# Designing a minibinder against SsgB

A tyrosine on a β-strand of the sporulation-specific cell division protein SsgB, from Kitasatospora, is the landmark of this site: two strands of a 68-residue minibinder lean against it. The site also takes in several loops and a helical patch of leucine and isoleucine that includes an aspartate. None of these binders has been made or assayed, so every structure and outcome is a computed prediction.

Target sequence: MPGFTALDTTARLPYSSHPHLPVRAQFRFDAELPYGVCLVLGPDGVEDGAVTWYFARELLNDGCYGPAGQGDVRVAPGRRGEIRVTLCSRTDQAVLSLPAADVVAFLHDSYVLVPPGTESDWLDLDAALARITA

Starting binder: MKIFLSLEEGFIQLDGKTVRAYILAIFDKNGSVIQSFSIPADDDDTEDDVKRKKQILAERVREYVKNN

Modelled complex:
Amino acid sequence: MPGFTALDTTARLPYSSHPHLPVRAQFRFDAELPYGVCLVLGPDGVEDGAVTWYFARELLNDGCYGPAGQGDVRVAPGRRGEIRVTLCSRTDQAVLSLPAADVVAFLHDSYVLVPPGTESDWLDLDAALARITA
Amino acid sequence: MKIFLSLEEGFIQLDGKTVRAYILAIFDKNGSVIQSFSIPADDDDTEDDVKRKKQILAERVREYVKNN
């Protein structure tokens, strides 16, 4: 049984120097670490320097319907059909615009694997660590 | 405990020097690092050395999770 799903999407950085340039992005979900999601930015546009962000699945979901998050990752509805993701590091901030349909589809796929509220039934720390450290 | 993990190669400060390291980090729900464990990555590490170092980091995470 595959306990993993991923969805390729396209982001824009509306406050960057190239606000219309599409940037490749990917959401990832691992049922063995069922509370969180991973967002990978720029696999092609930012080669070996691809930036990964880990945060709660609940935060991503809540952000689809109103501003969510109080830390380094914040998610909110954007313009019609878009989700805004704000990523803060110590020295910088990036605002992403992503198609809402892709975010909702990814969340749905993750919910098929691990329904909300059942995460504790799926958590397998040893398996997840073995995979990460392979 | 809700678990948000990553393992990446990066750089750390060790005795005033920037050295390459394997870094296993635990994040909170908002994506902020709440705990990290690192071990220097040496240029002459064999595949077995790399695996051993990563297993050391995994064990430190297991201990951290057990204590929380």

The binder's first strand runs past target Y35, G36 and Y54. Its loop around N30 meets target A56 and Q70 to V73, and its helix lies along target L125, D126, L129 and T133. Each variant is built from, and compared with, the best design so far, called the incumbent.

## The first strand and the loop beside target A56

E8N ranks worse than the starting design. Binder E8 hydrogen-bonds to target T52, whereas the asparagine cannot be placed reliably. The shorter side chain may fail to reach T52, though the uncertain geometry makes this tentative.

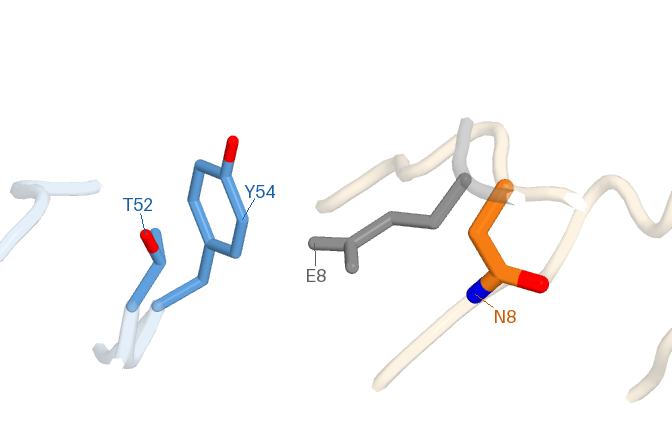
E8N beside target T52 and Y54, with the old side chain in gray, the new one in orange and target residues in blue. Here and below, any dashes link polar atoms that lie close in one sampled model; a bond that most other predictions lack is treated as absent in the text.

L7S/K29M ranks about level with the starting design and is not kept. Binder L7 rests on target I132 and T133, while serine reaches only I132. M29 retains the backbone hydrogen bond to target A56 and adds packing there, but binder N30 loses its bond to the backbone of target Q70. The two changes may offset each other, or both may matter little.

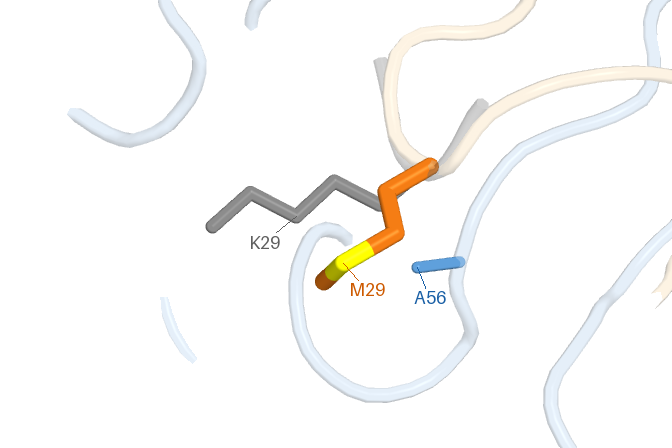
K29M next to target A56.

K29L is predicted to strengthen binding and becomes the incumbent. Leucine preserves the backbone bond to target A56 and packs against Y35 and A56, while binder F4 gains contact with target Y54. The added nonpolar contact seems to outweigh the losses: binder K2's salt bridge to target E58, I3's packing on target L123, and N30's bond to target Q70.

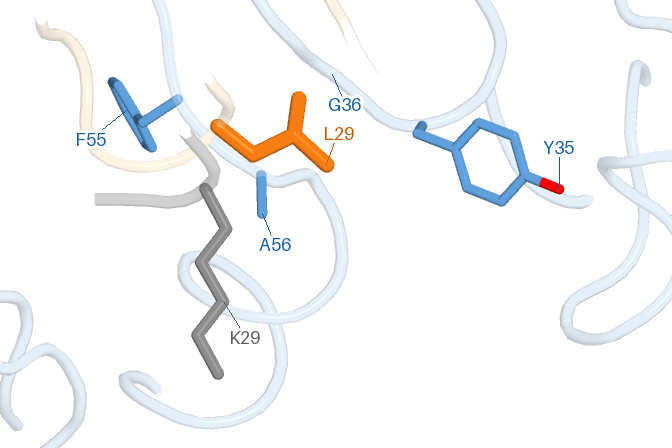
K29L with target Y35, G36, F55 and A56.

L7M is inferior by the score. Methionine still touches target I132 but gives up T133, suggesting that a flexible, unbranched chain fits this end of the target helix less snugly than leucine.

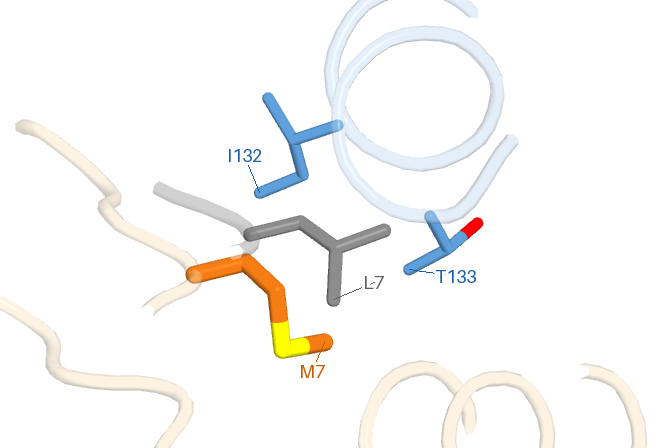
L7M beside target I132 and T133.

N30Y is predicted to destabilize the complex. In the incumbent, binder N30 only grazes target D72 and V73, and the tyrosine's position is uncertain. A bulky ring may be hard to fit into this loop, but such faint contacts do not settle the cause.

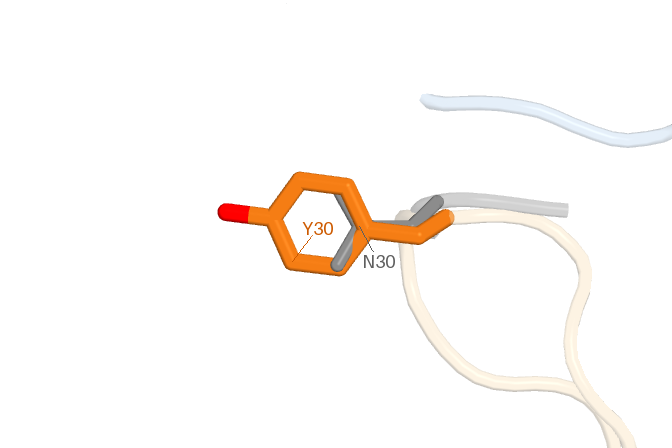
N30Y, with no target residue near enough to be drawn.

## The N-terminus and the helix facing target D126

K2W ranks far better and is carried forward. Where lysine lay against target Y35, tryptophan packs on target L33 and L123, whose aliphatic side chains suit a broad indole ring. Its neighbours shift too: binder M1 and I3 gain contact with target Y35, I3 also meets G36, and binder L5 leaves target L33 and I132. The benefit plausibly reflects both the ring's own packing and this rearrangement.

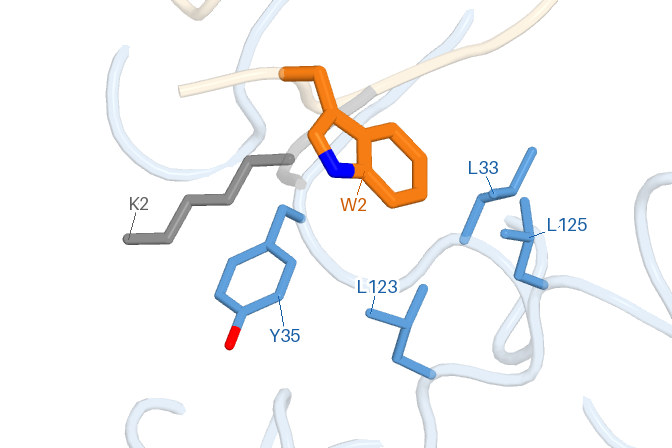
K2W among target L33, Y35, L123 and L125.

E8K/R62G is predicted to weaken binding greatly. Binder E8 by now only brushes target Y54, and lysine finds no lasting partner. Binder R62 forms a salt bridge with target D126 and packs on L129, of which glycine retains just a trace of the L129 contact. Position 62 is the likelier culprit, though this pair alone cannot separate the effects.

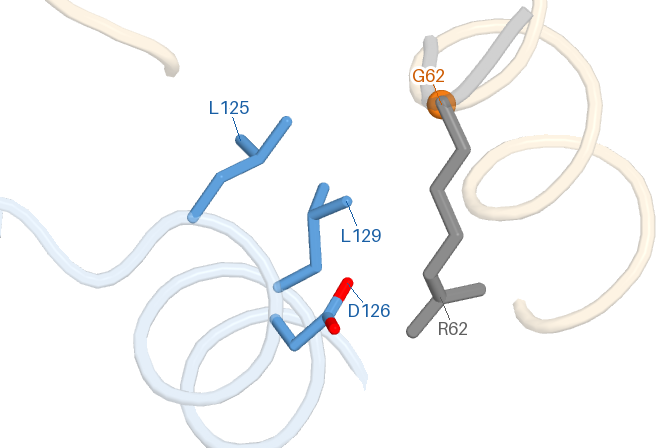
R62G opposite target L125, D126 and L129.

R62Y is far inferior by the score. The tyrosine looks well engaged, lying against target L125, D126 and L129 and hydrogen-bonding to D126. It lacks arginine's positive charge, however, and a neutral bond with broader packing apparently cannot replace the salt bridge.

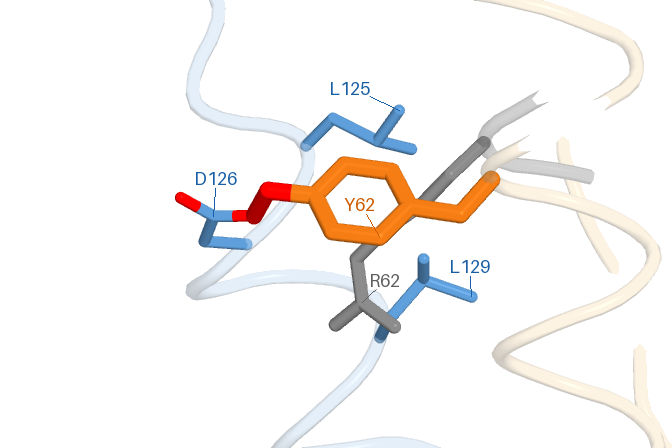
R62Y with target L125, D126 and L129.

I3E ranks far worse. Binder I3 sits against target Y35, G36 and F55, while glutamate takes no well-defined position. A carboxylate probably pays heavily to shed water beside these aromatic residues.

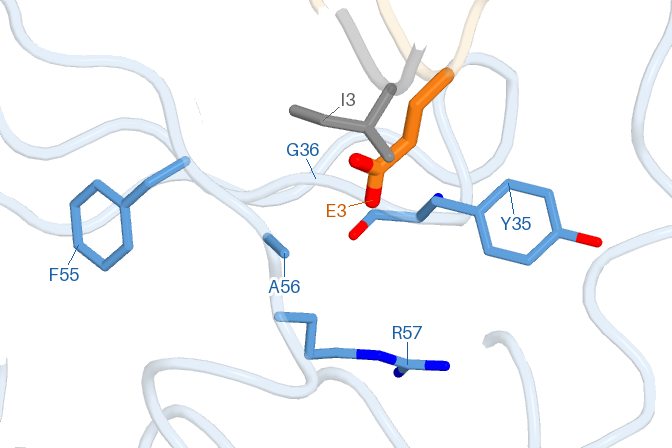
I3E near target Y35, G36, F55, A56 and R57.

## The aromatic pair at target Y54

F4Y/F27Y is predicted to stabilize the complex, and both changes join the incumbent. The partners stay the same: binder residue 4 packs on target L33, G36 and Y54, and residue 27 on Y54. The hydroxyls may suit partly exposed positions, but no new hydrogen bond to the target appears. The contacts leave the gain unexplained, and neither change can claim it alone.

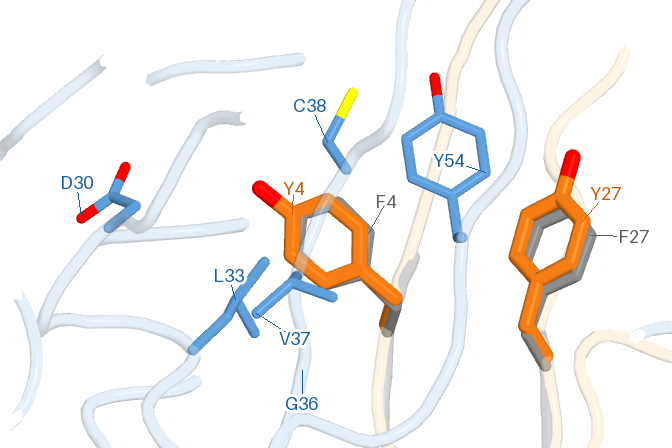
F4Y/F27Y with target D30, L33, G36, V37, C38 and Y54.

## The helical face and the binder loop

K54D/V65M is inferior by the score. Binder residue 54 still touches target T133 and residue 65 still touches L125, which binder W2 now reaches as well. No lost contact accounts for the result. Aspartate reverses a charge and is a poor helix former, and methionine is more flexible than valine, so either could carry the cost.

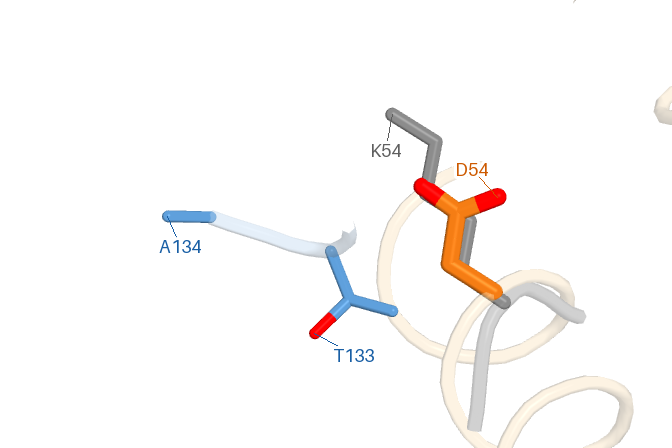
K54D beside target T133 and A134.

L29E leaves predicted binding essentially unchanged, so leucine stays. Both residues make the backbone hydrogen bond to target A56, which needs no particular side chain. In this incumbent, binder L29 no longer shows its earlier packing on target Y35 and A56, which may explain why a once helpful leucine is now replaceable.

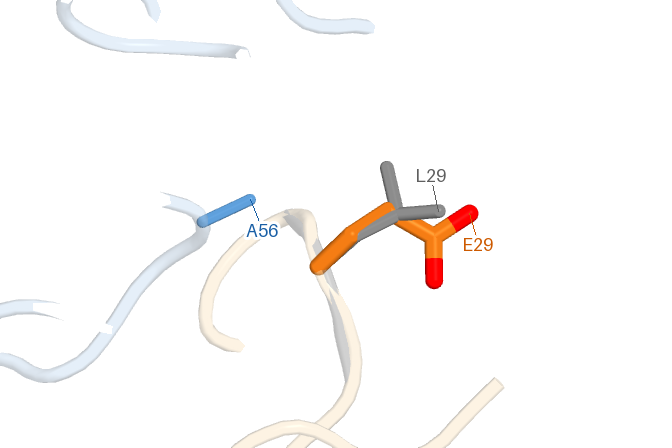
L29E next to target A56.

R62G on its own is predicted to destabilize the complex severely. The salt bridge to target D126 and the packing on L129 go with the side chain, and the glycine's placement is unsure. Glycine may also loosen the binder helix. This change could therefore suffice to explain the earlier E8K/R62G result.

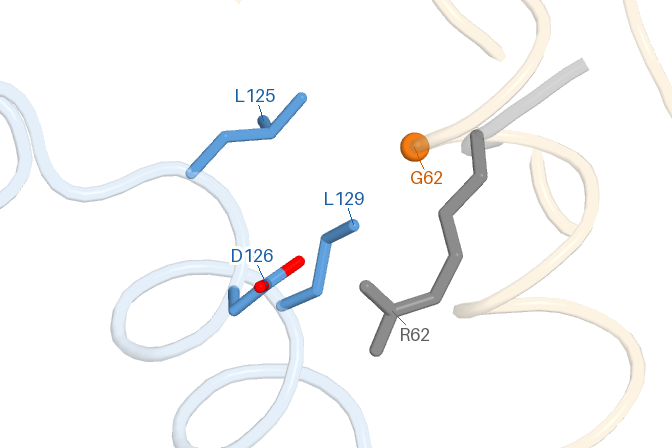
R62G facing target L125, D126 and L129.

## The binder strands and their flanking loops

Y27A ranks far worse. Alanine still touches target Y54, but a methyl group can cover much less of it than a ring. Binder N30 also loses its bond to the backbone of target Q70, which is present again in this incumbent. New contacts from binder W2, I3 and Y4 to target L125, A56 and C38, respectively, evidently do not compensate.

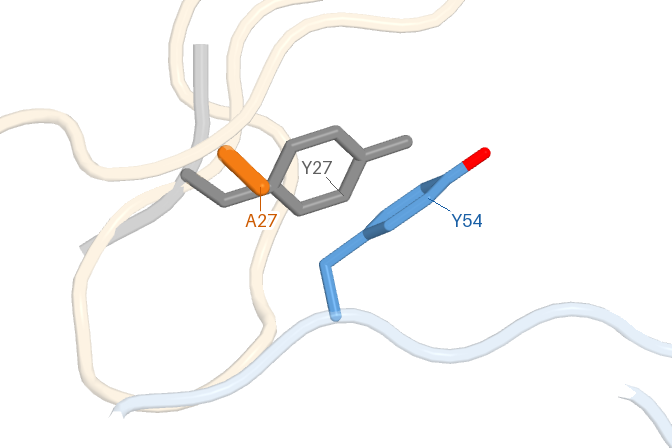
Y27A against target Y54.

W2K/Y4F is predicted to weaken binding sharply. Lysine returns to target Y35, leaving L33 and L123, and phenylalanine keeps G36 and Y54 but not L33. Binder I3 loses target Y35, G36 and F55, while L5 regains target I132. This largely undoes the K2W rearrangement, pointing to the missing tryptophan, although the share due to Y4F is unknown.

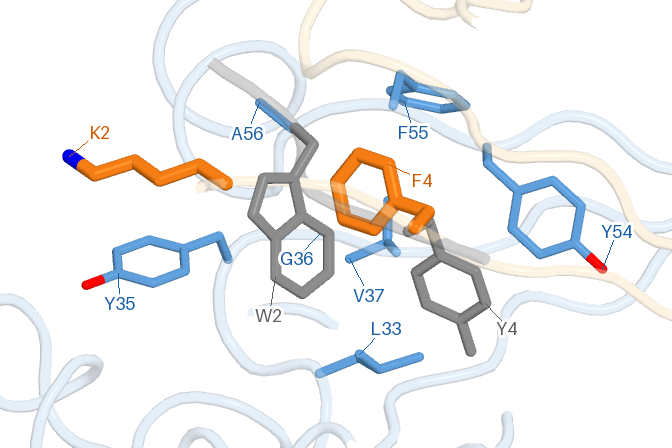
W2K/Y4F with target L33, Y35, G36, V37, Y54, F55 and A56.

E8M/S32A ranks worse. Methionine trades binder E8's glancing contact with target Y54 for no consistent contact, and alanine removes the hydroxyl with which binder S32 can bond to target D72. That lost hydrogen bond is the more visible cost, but either change may contribute.

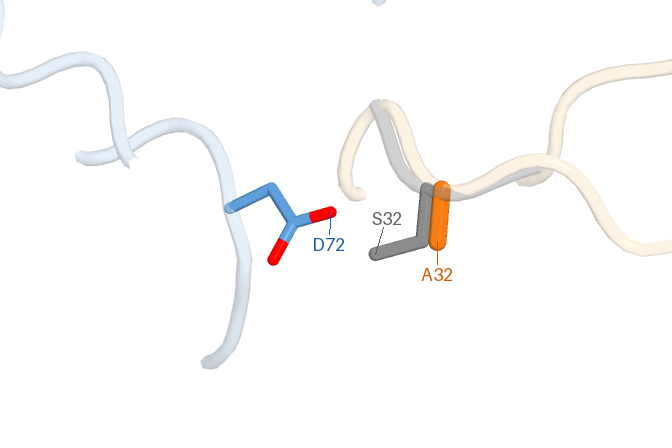
S32A beside target D72.

L7V is inferior by the score. The shorter valine keeps target I132 but misses T133, and binder L24 also loses its contact with I132. Serine, methionine and valine all forfeit T133, which suggests that leucine's reach and shape matter here. If so, K29M may have masked the cost of serine.

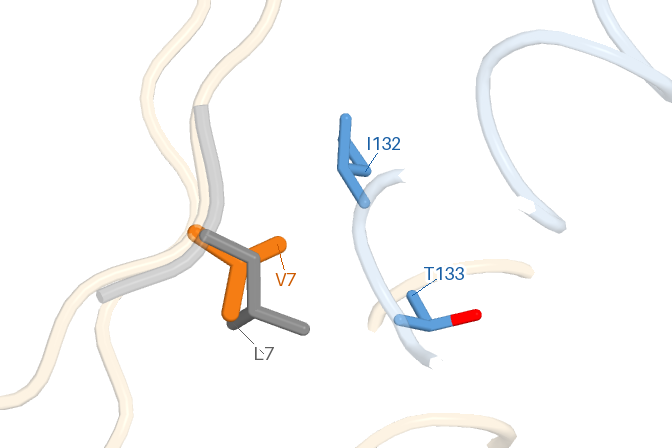
L7V with target I132 and T133.

## The whole interface

The best design carries K2W/F4Y/F27Y/K29L. It ranks far better than the starting binder, and its interface is predicted with confidence.

Final binder: MWIYLSLEEGFIQLDGKTVRAYILAIYDLNGSVIQSFSIPADDDDTEDDVKRKKQILAERVREYVKNN

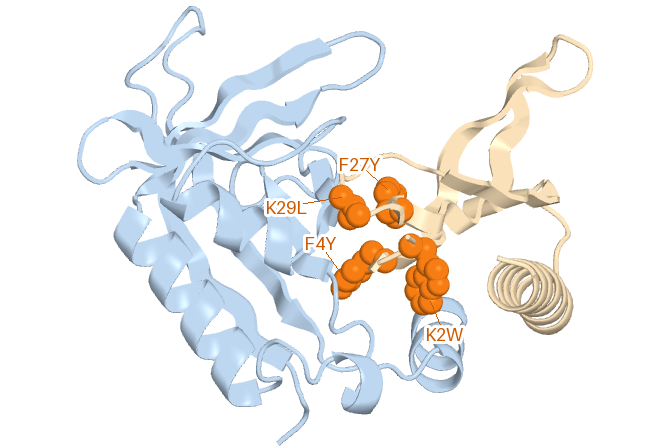
The final complex, with the target in pale blue, the binder in pale orange and the side chains of K2W/F4Y/F27Y/K29L as orange spheres.

The predictions favor a hydrophobic N-terminal stretch on the binder: tryptophan at position 2 against target L33 and L123, isoleucine at 3 against Y35, G36 and F55, and leucine at 7 spanning I132 and T133. Around target Y54 they favor aromatic rings at binder positions 4 and 27, with paired tyrosines ahead of paired phenylalanines. On the binder helix they favor arginine at 62 opposite target D126, flanked by small nonpolar residues on L125 and L129. In the binder loop, the compact polar N30 and S32 are worth keeping near target D72, while position 29 bonds through its backbone and accepts leucine or glutamate.

The same predictions argue against glutamate at binder position 3, methionine or valine at 7, asparagine at 8, alanine at 27 and tyrosine at 30. They also argue against giving up the charge at 62, even for a residue that touches more of the target.